# Substitutions in a helical minibinder against a cupin domain-containing protein

The target was a cupin domain-containing protein from a Nitrospirota bacterium. The site lay mainly on its loops and strands, where basic side chains bordered a hydrophobic patch.

Target sequence: MILRKASDMKRTWCGALIALLWLGGCAAVPSPGAPDFSRPEIADLQAQLERDPIRPGETVRITRLVESPDMSGLLVQIQGAMPPHFHKRTQEVIYLLRGEGMLQLGTERMPIKAGAVVRVPAGRMHTFTSQGPAPAVFFVVTTPRWDEQDRVMAPE

Starting minibinder, 66 residues: SLELIERLAEKAADAFDEVEAEYQEGKREIKAAGGDPELQKLLNEEFRGYYEEFEATMIRLDELRQ

Modelled complex:
């Protein structure tokens, strides 16, 4: 019953238009200032790592280093095992700066260590399990800009 | 063309947003009805199939970009 309902919902919801005209609430959202592409945005990753280390009990800690409308550069610290996940619209390039562990990308499992560079396409299931004595440290570039709401956990 | 491929990828992601919402609603419905683990297992099995179909679509689109 639930299974057929999900399929029927797709067809039914295509025609469900809520013409909710928030006529009294359409306030202009201030735009952030335009990025100044004539000046480089510079971040000190080592300083950020020291300032904002992953805490006991956290599996992942993400710190924004640099960003534009089209991309993010992130410091990502991982300890333990991340749940399998993918990003609906976001491609990642991950660079393992410190540590080691097991990467799963789709159906492939491979050990990686510092120096590894991996492209993770949008929609590709992946996970990482840290296997060293210290947290793994990654630099991650996303396109488009990082959106945690784009991340989807695998069904249990 | 790359423009077409990107539009198809966005349409696939938009369609998947609805699948994801239905999965979360199904989980909430089962929990509200007492959390029957067999129903949760059936829900997970069906939606794993839909999630795998999305991944296969995105792999195919990535191949076409080359």

All structures and outcomes described here were predicted computationally, and none was tested experimentally.

Binder helix 1 faced target Lys88 and Arg89, while helix 2 ran past target Phe86, the Arg119–Met125 segment and the C-terminal Val152–Glu156 stretch. Each mutant carried substitutions in the binder and was compared with its parent, the best design up to that point.

## The target's Lys88–Arg89 loop and its surroundings

The Tyr23Arg/Phe54Val/Asp62Glu mutant was predicted to be far less able to bind the target. In the parent, Tyr23 had rested against target Pro155, Phe54 had covered target Phe86 and Lys88, and Asp62 had formed a salt bridge with target Arg119. The mutant could not be placed reliably. Valine may have been too small to replace the aromatic ring, but its effect could not be separated from the others.

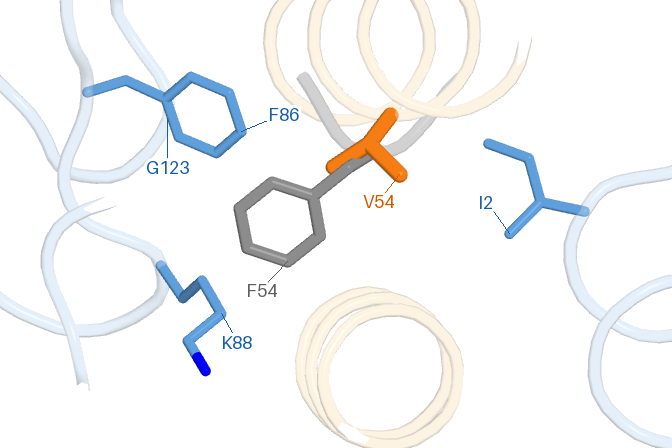
Phe54Val, with the old side chain in gray, the new one in orange, and target Ile2, Phe86, Lys88 and Gly123 in blue. In every panel, a dashed line is a polar contact in that particular model; only those that persist from model to model count as bonds in the text.

Predicted binding by the Glu20Gln mutant trailed that of the parent. Binder Glu20 had paired with target Lys88 and touched target Val152. Glutamine still reached both, but a hydrogen bond replaced the salt bridge, suggesting that the negative charge mattered.

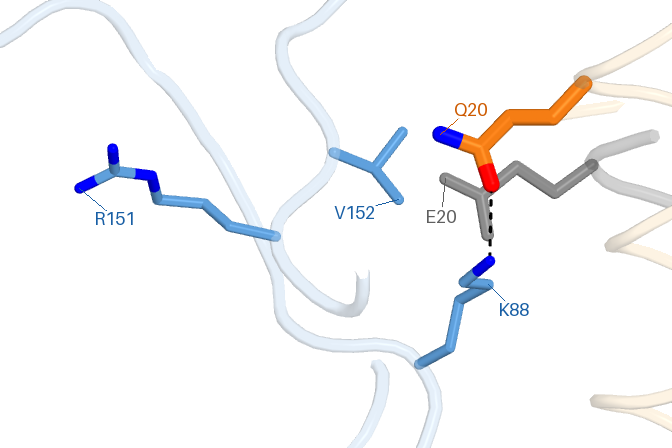
Glu20Gln beside target Lys88, Arg151 and Val152.

For Glu46Thr/Met58Gln, the prediction was much worse binding. Binder position 46 lost its contact with target Leu3, and position 58 kept target Gly123 but lost Ala122. The binder shifted, bringing its Glu55 against target Met125. A polar amide may have suited the small loop residues less well than methionine, although either substitution could have been responsible.

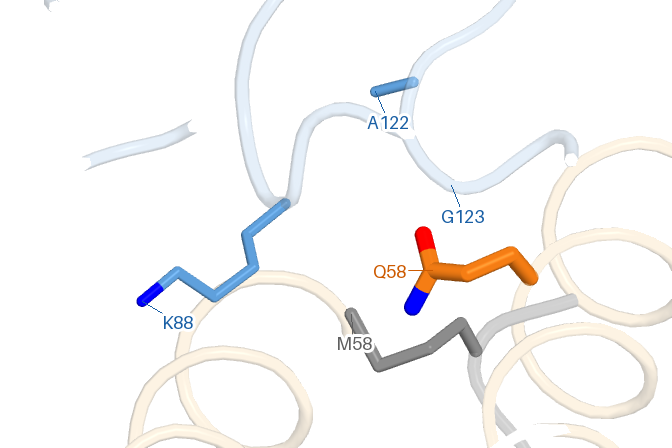
Met58Gln near target Lys88, Ala122 and Gly123.

Modelled binding after Asp17Lys/Glu20Met/Glu46Lys was far worse than that of the parent, and no dependable complex emerged. Binder Asp17 had formed salt bridges with target Lys88 and Arg89, Glu20 had shared that lysine, and Glu46 had touched target Leu3. Removing both acids from this basic loop and placing a lysine opposite it plausibly turned attraction into repulsion.

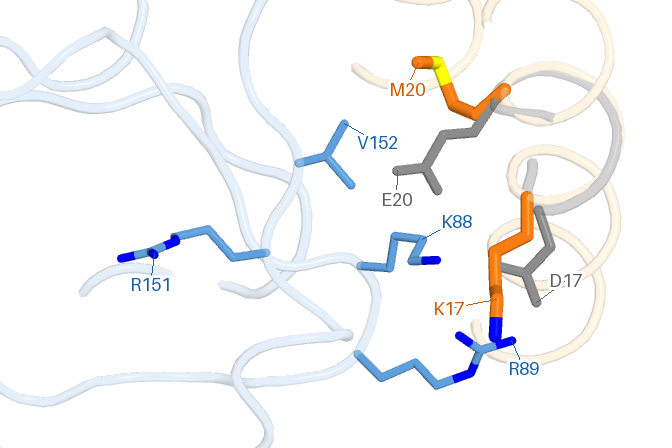
Glu20Met and Asp17Lys, overlaid on the parent's pose, with target Lys88, Arg89, Arg151 and Val152.

## The interface margins and charged contacts

The Glu10Asp/Glu22Ile/Asn44Gln mutant was expected to be better able to bind the target, and it became the parent. The shorter Asp10 gave up a salt bridge with target Arg89. Ile22, however, lay against target Lys5, Asp8 and Met9, where glutamate had met only Met9, and the longer Gln44 reached target Pro155 as well as Glu156. As the binder shifted, its Phe47 and Arg48 replaced its Tyr23 on Pro155, with Arg48 hydrogen bonding to the backbone there. Broader packing may have outweighed the lost salt bridge, but no single substitution could be credited.

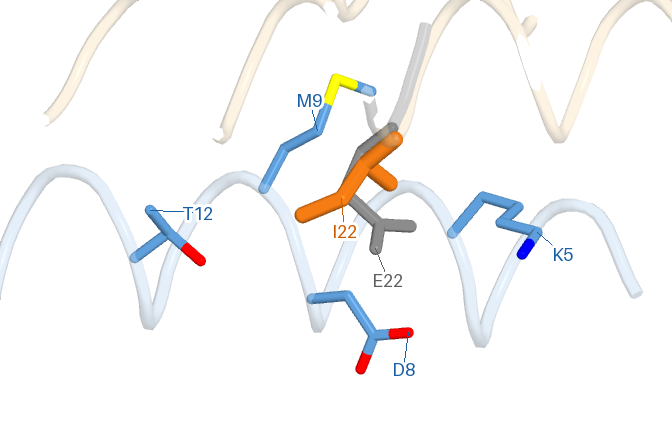
Glu22Ile with target Lys5, Asp8, Met9 and Thr12, the old binder overlaid on the new pose.

Computed binding by the Lys11Glu/Glu25Arg/Gln44Asn mutant resembled that of the parent, which was retained. Binder position 11 left target Leu20, position 25 lost its salt bridge with target Lys5, and Asn44 only grazed target Pro155 and Glu156. A shift brought binder Phe47 onto target Val152, so the losses were perhaps either minor or offset.

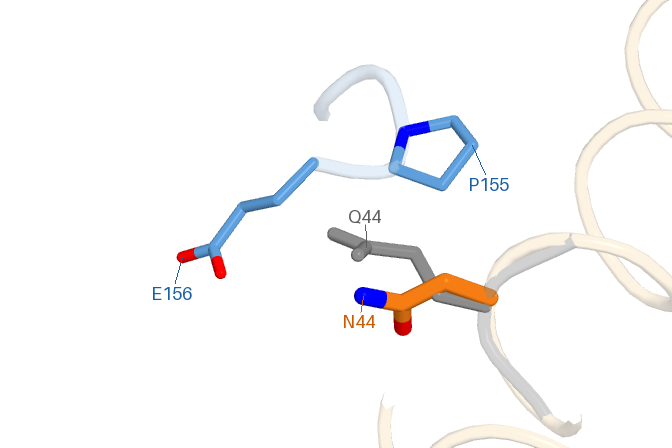
Gln44Asn with target Pro155 and Glu156, the old binder overlaid on the new pose.

For Glu20Phe/Glu55Asp, much weaker binding was predicted, with no reliable placement on the target. Phenylalanine could not reproduce the salt bridge from binder Glu20 to target Lys88. Binder Glu55 had hydrogen bonded to the backbone of target Met125, which the shorter aspartate might have struggled to reach.

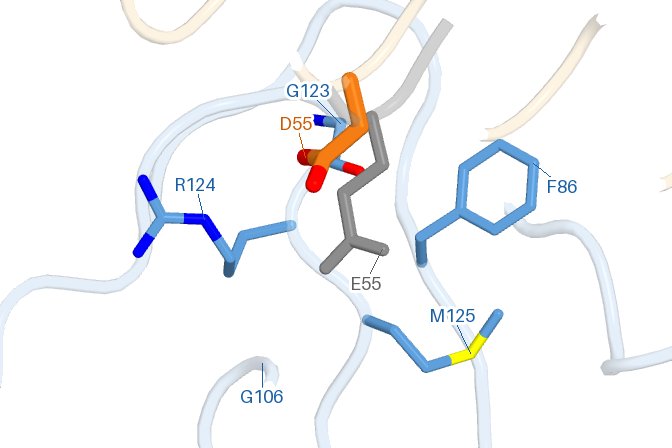
Glu55Asp near target Phe86, Gly123, Arg124 and Met125.

After Tyr23Lys/Leu42Ala/Glu53Ala, modelled binding was far worse than the parent's, and the binder's position was uncertain. Binder Tyr23 had only brushed target Met9, whereas Leu42 had contacted target Ile2, and Glu53 had lain against target Trp13 and hydrogen bonded to it. The alanines were probably too short to preserve those contacts.

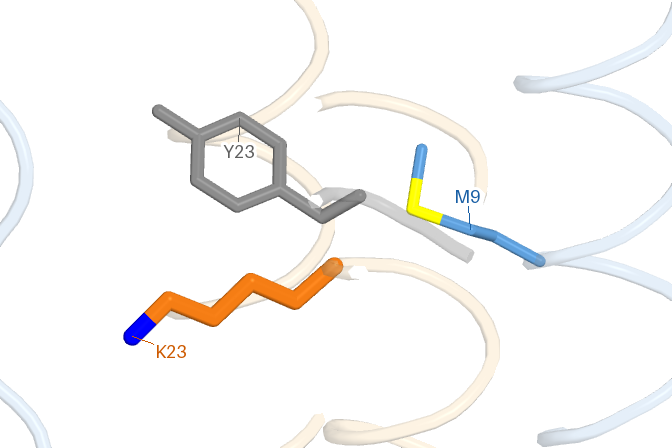
Tyr23Lys, overlaid on the parent's pose, beside target Met9.

Glu20Gln, now made in the newer parent, was predicted to leave the binder far less able to bind. The salt bridge with target Lys88 again became a hydrogen bond. This time the binder also moved, and its Phe47 and Arg48 lost target Pro155 while its Tyr23 returned there. That rearrangement may have accounted for the larger penalty.

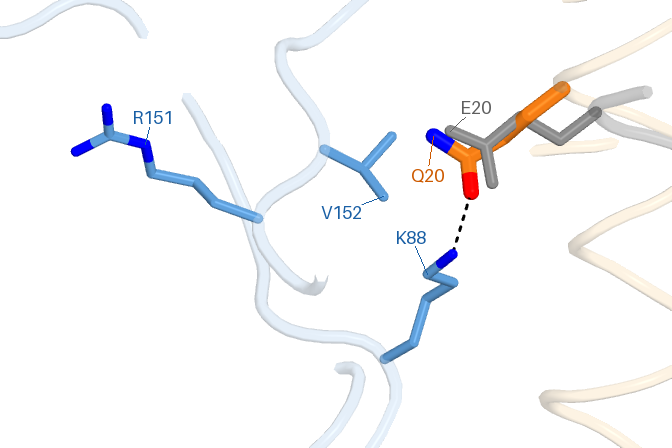
Glu20Gln with target Lys88, Arg151 and Val152.

Predicted binding by the Glu29Ala mutant was similar to that of the parent, and the substitution was not kept. The binder shifted, and position 29 lost both its contact with target Met1 and its salt bridge with target Lys5. This peripheral charge pair therefore appeared dispensable.

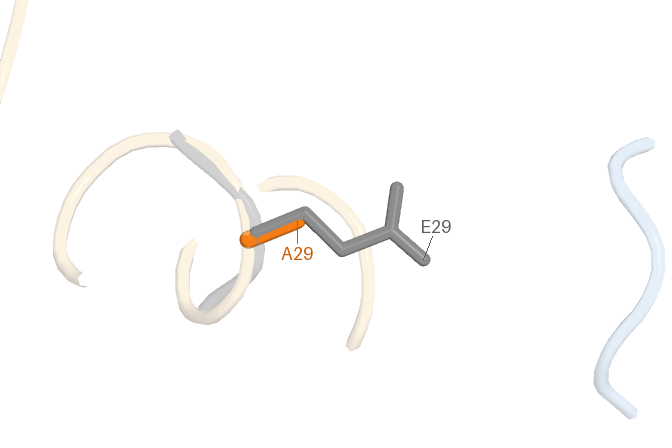
Glu29Ala, the old binder overlaid on the new pose, with no target residue near enough to be drawn.

The prediction for Leu8Ile/Glu46Ile was much poorer binding. Binder Leu8 had touched target Leu20, and Glu46 had lain against target Ala6 and Met9. In the shifted complex, neither isoleucine held a lasting contact. Branching close to the backbone may have fitted these helical positions poorly.

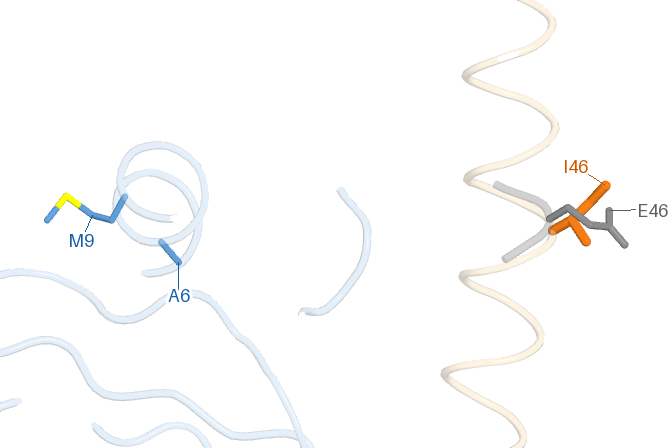
Glu46Ile beside target Ala6 and Met9.

Computed binding after Asp17Asn/Gln44Leu fell far below the parent's, and no trustworthy arrangement was found. Asparagine removed the charge that had paired with target Lys88 and Arg89, while leucine replaced a polar side chain beside target Pro155 and Glu156. The lost charge was a plausible cause, though it was not tested alone.

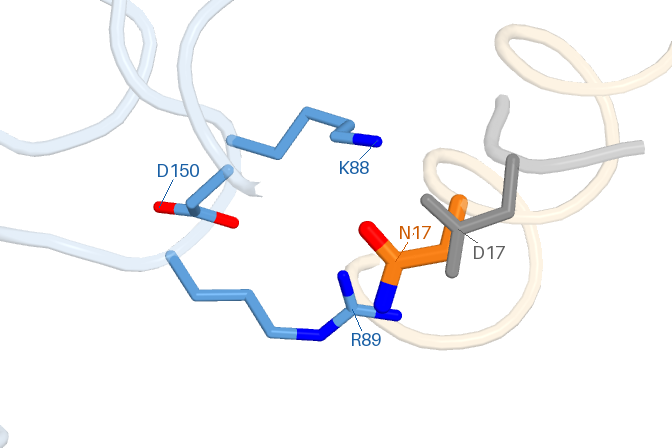
Asp17Asn, overlaid on the parent's pose, with target Lys88, Arg89 and Asp150.

## The target's Met9–Trp13 surface and Phe86 patch

The Tyr50Phe mutant was expected to be less able to bind the target. The ring still lay against target Met9, Lys10 and Trp13, but without the hydroxyl it lost a hydrogen bond to the Lys10 backbone. New contacts elsewhere, including one from binder Arg7 to target Gly24, apparently did not compensate. A wholly nonpolar side chain may have been a poor match here.

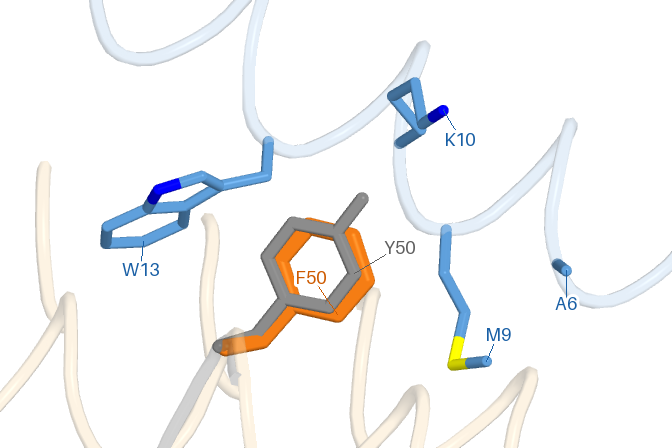
Tyr50Phe with target Ala6, Met9, Lys10 and Trp13.

Modelled binding by the Tyr51Arg mutant trailed the parent's by a wide margin. Binder Tyr51 had spanned target Phe86 and Val152 through Pro155, of which arginine retained only Phe86 and Ala154. The binder shifted, and its Gln44 and Phe47 lost contacts at the target's C-terminus. This hydrophobic patch probably accommodated a charge poorly.

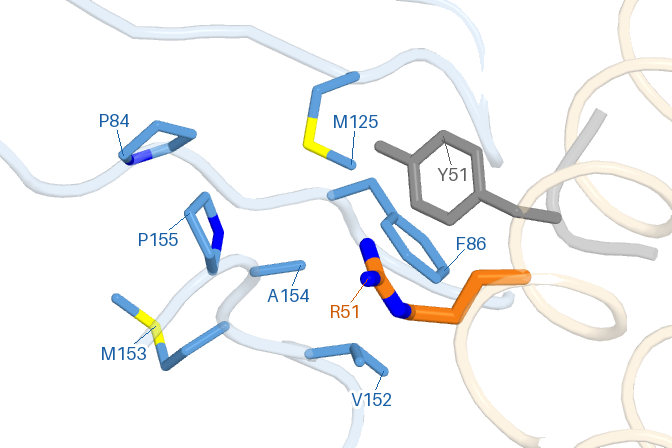
Tyr51Arg among target Phe86, Met125 and Val152 through Pro155.

For Tyr51Met, the prediction was better binding, and this mutant became the parent. Methionine kept target Phe86, Val152, Met153 and Ala154, and exchanged Pro155 for Met125. Binder Phe47 gained target Val152 and binder Phe54 gained target Gly123, although Gln44 and Arg48 released target Glu156. A flexible nonpolar chain seemed to fit the patch better than either a rigid ring or a charged group.

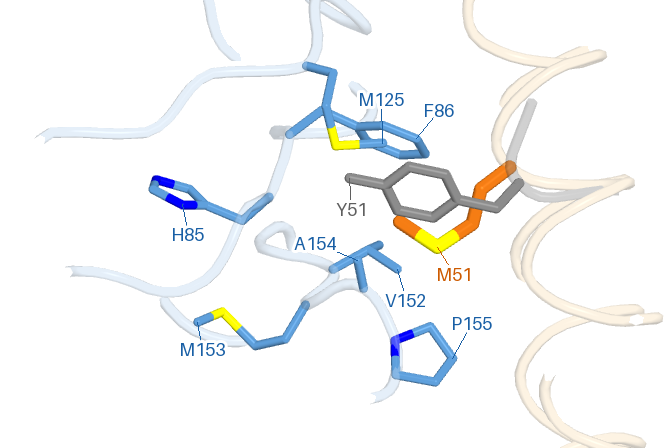
Tyr51Met among target His85, Phe86, Met125 and Val152 through Pro155.

Predicted binding after Arg7Glu/Tyr50Gln was better than that of the parent, and both substitutions were carried forward. Binder Arg7 had scarcely reached target Gly25, and Glu7 made no persistent contact. Gln50 stayed against target Met9 and Trp13 but lost Lys10, so the backbone hydrogen bond there was evidently not essential. Binder Glu20 gained packing against target Lys88, while binder Glu53 lost its hydrogen bond to Trp13. These contacts did not clearly explain the improvement, and neither substitution was tested alone.

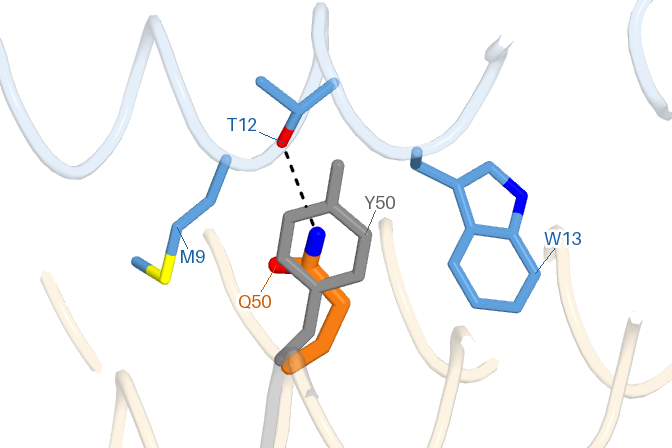
Tyr50Gln with target Met9, Thr12 and Trp13, the old binder overlaid on the new pose.

The Ala15Ile mutant was predicted to be far less able to bind, and it could not be positioned with confidence. Binder Ala15 had made no stable target contact, so lost interactions offered no explanation. The bulkier, branched side chain may have disturbed helix 1 or crowded its surroundings.

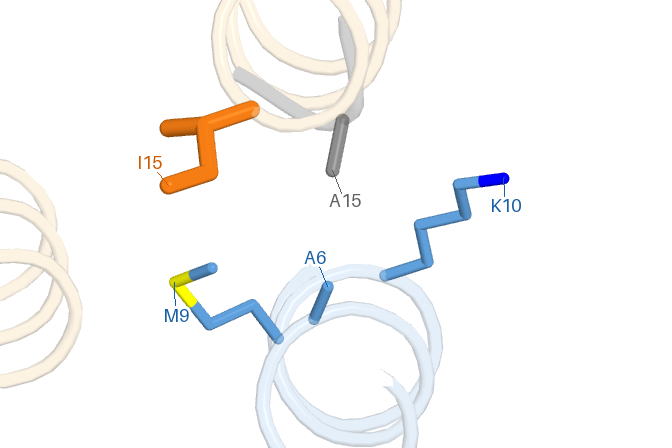
Ala15Ile, overlaid on the parent's pose, near target Ala6, Met9 and Lys10.

## The interface as a whole

The best design carried Arg7Glu/Glu10Asp/Glu22Ile/Asn44Gln/Tyr50Gln/Tyr51Met. Its predicted binding was far better than that of the starting design, and its interface was modelled with confidence.

Final sequence: SLELIEELADKAADAFDEVEAIYQEGKREIKAAGGDPELQKLLQEEFRGQMEEFEATMIRLDELRQ

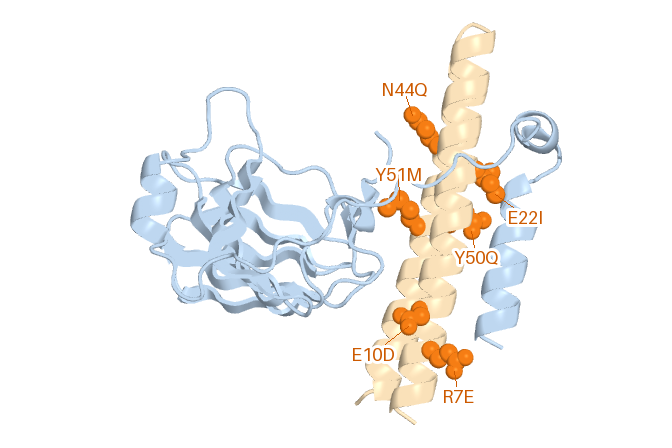
The final complex, with the target in pale blue, the binder in pale orange and the side chains that differ from the start as orange spheres.

On binder helix 1, the predictions favored acids opposite the target's basic loop: Asp14 at Arg89, Glu20 at Lys88, and Asp17 at both. The evidence was clearest at position 20, where even a neutral amide of similar size was unfavorable. On helix 2, Asp62 paired with target Arg119 and Arg124, while Arg48 and Glu55 hydrogen bonded to the target backbone at Pro155 and Met125, respectively.

At the centre, the predictions favored nonpolar side chains. Binder Phe16, Phe47, Met51 and Phe54 covered the surface around target Phe86 and Val152, with methionine the best residue tried at position 51, and binder Met58 and Ile59 lined target Ala122 through Arg124. At the margins, binder Gln44 met target Pro155 and binder Gln50 met target Met9 and Trp13, although each glutamine had arrived with other substitutions.

The predictions argued against neutralizing binder Glu20, or placing arginine at position 51, phenylalanine at 50 or isoleucine at 15. Replacing Asp17 or Glu46 was also unfavorable, but only combined mutants tested this. Overall, they favored a binder with a close-fitting hydrophobic centre flanked by acids that met the target's basic side chains.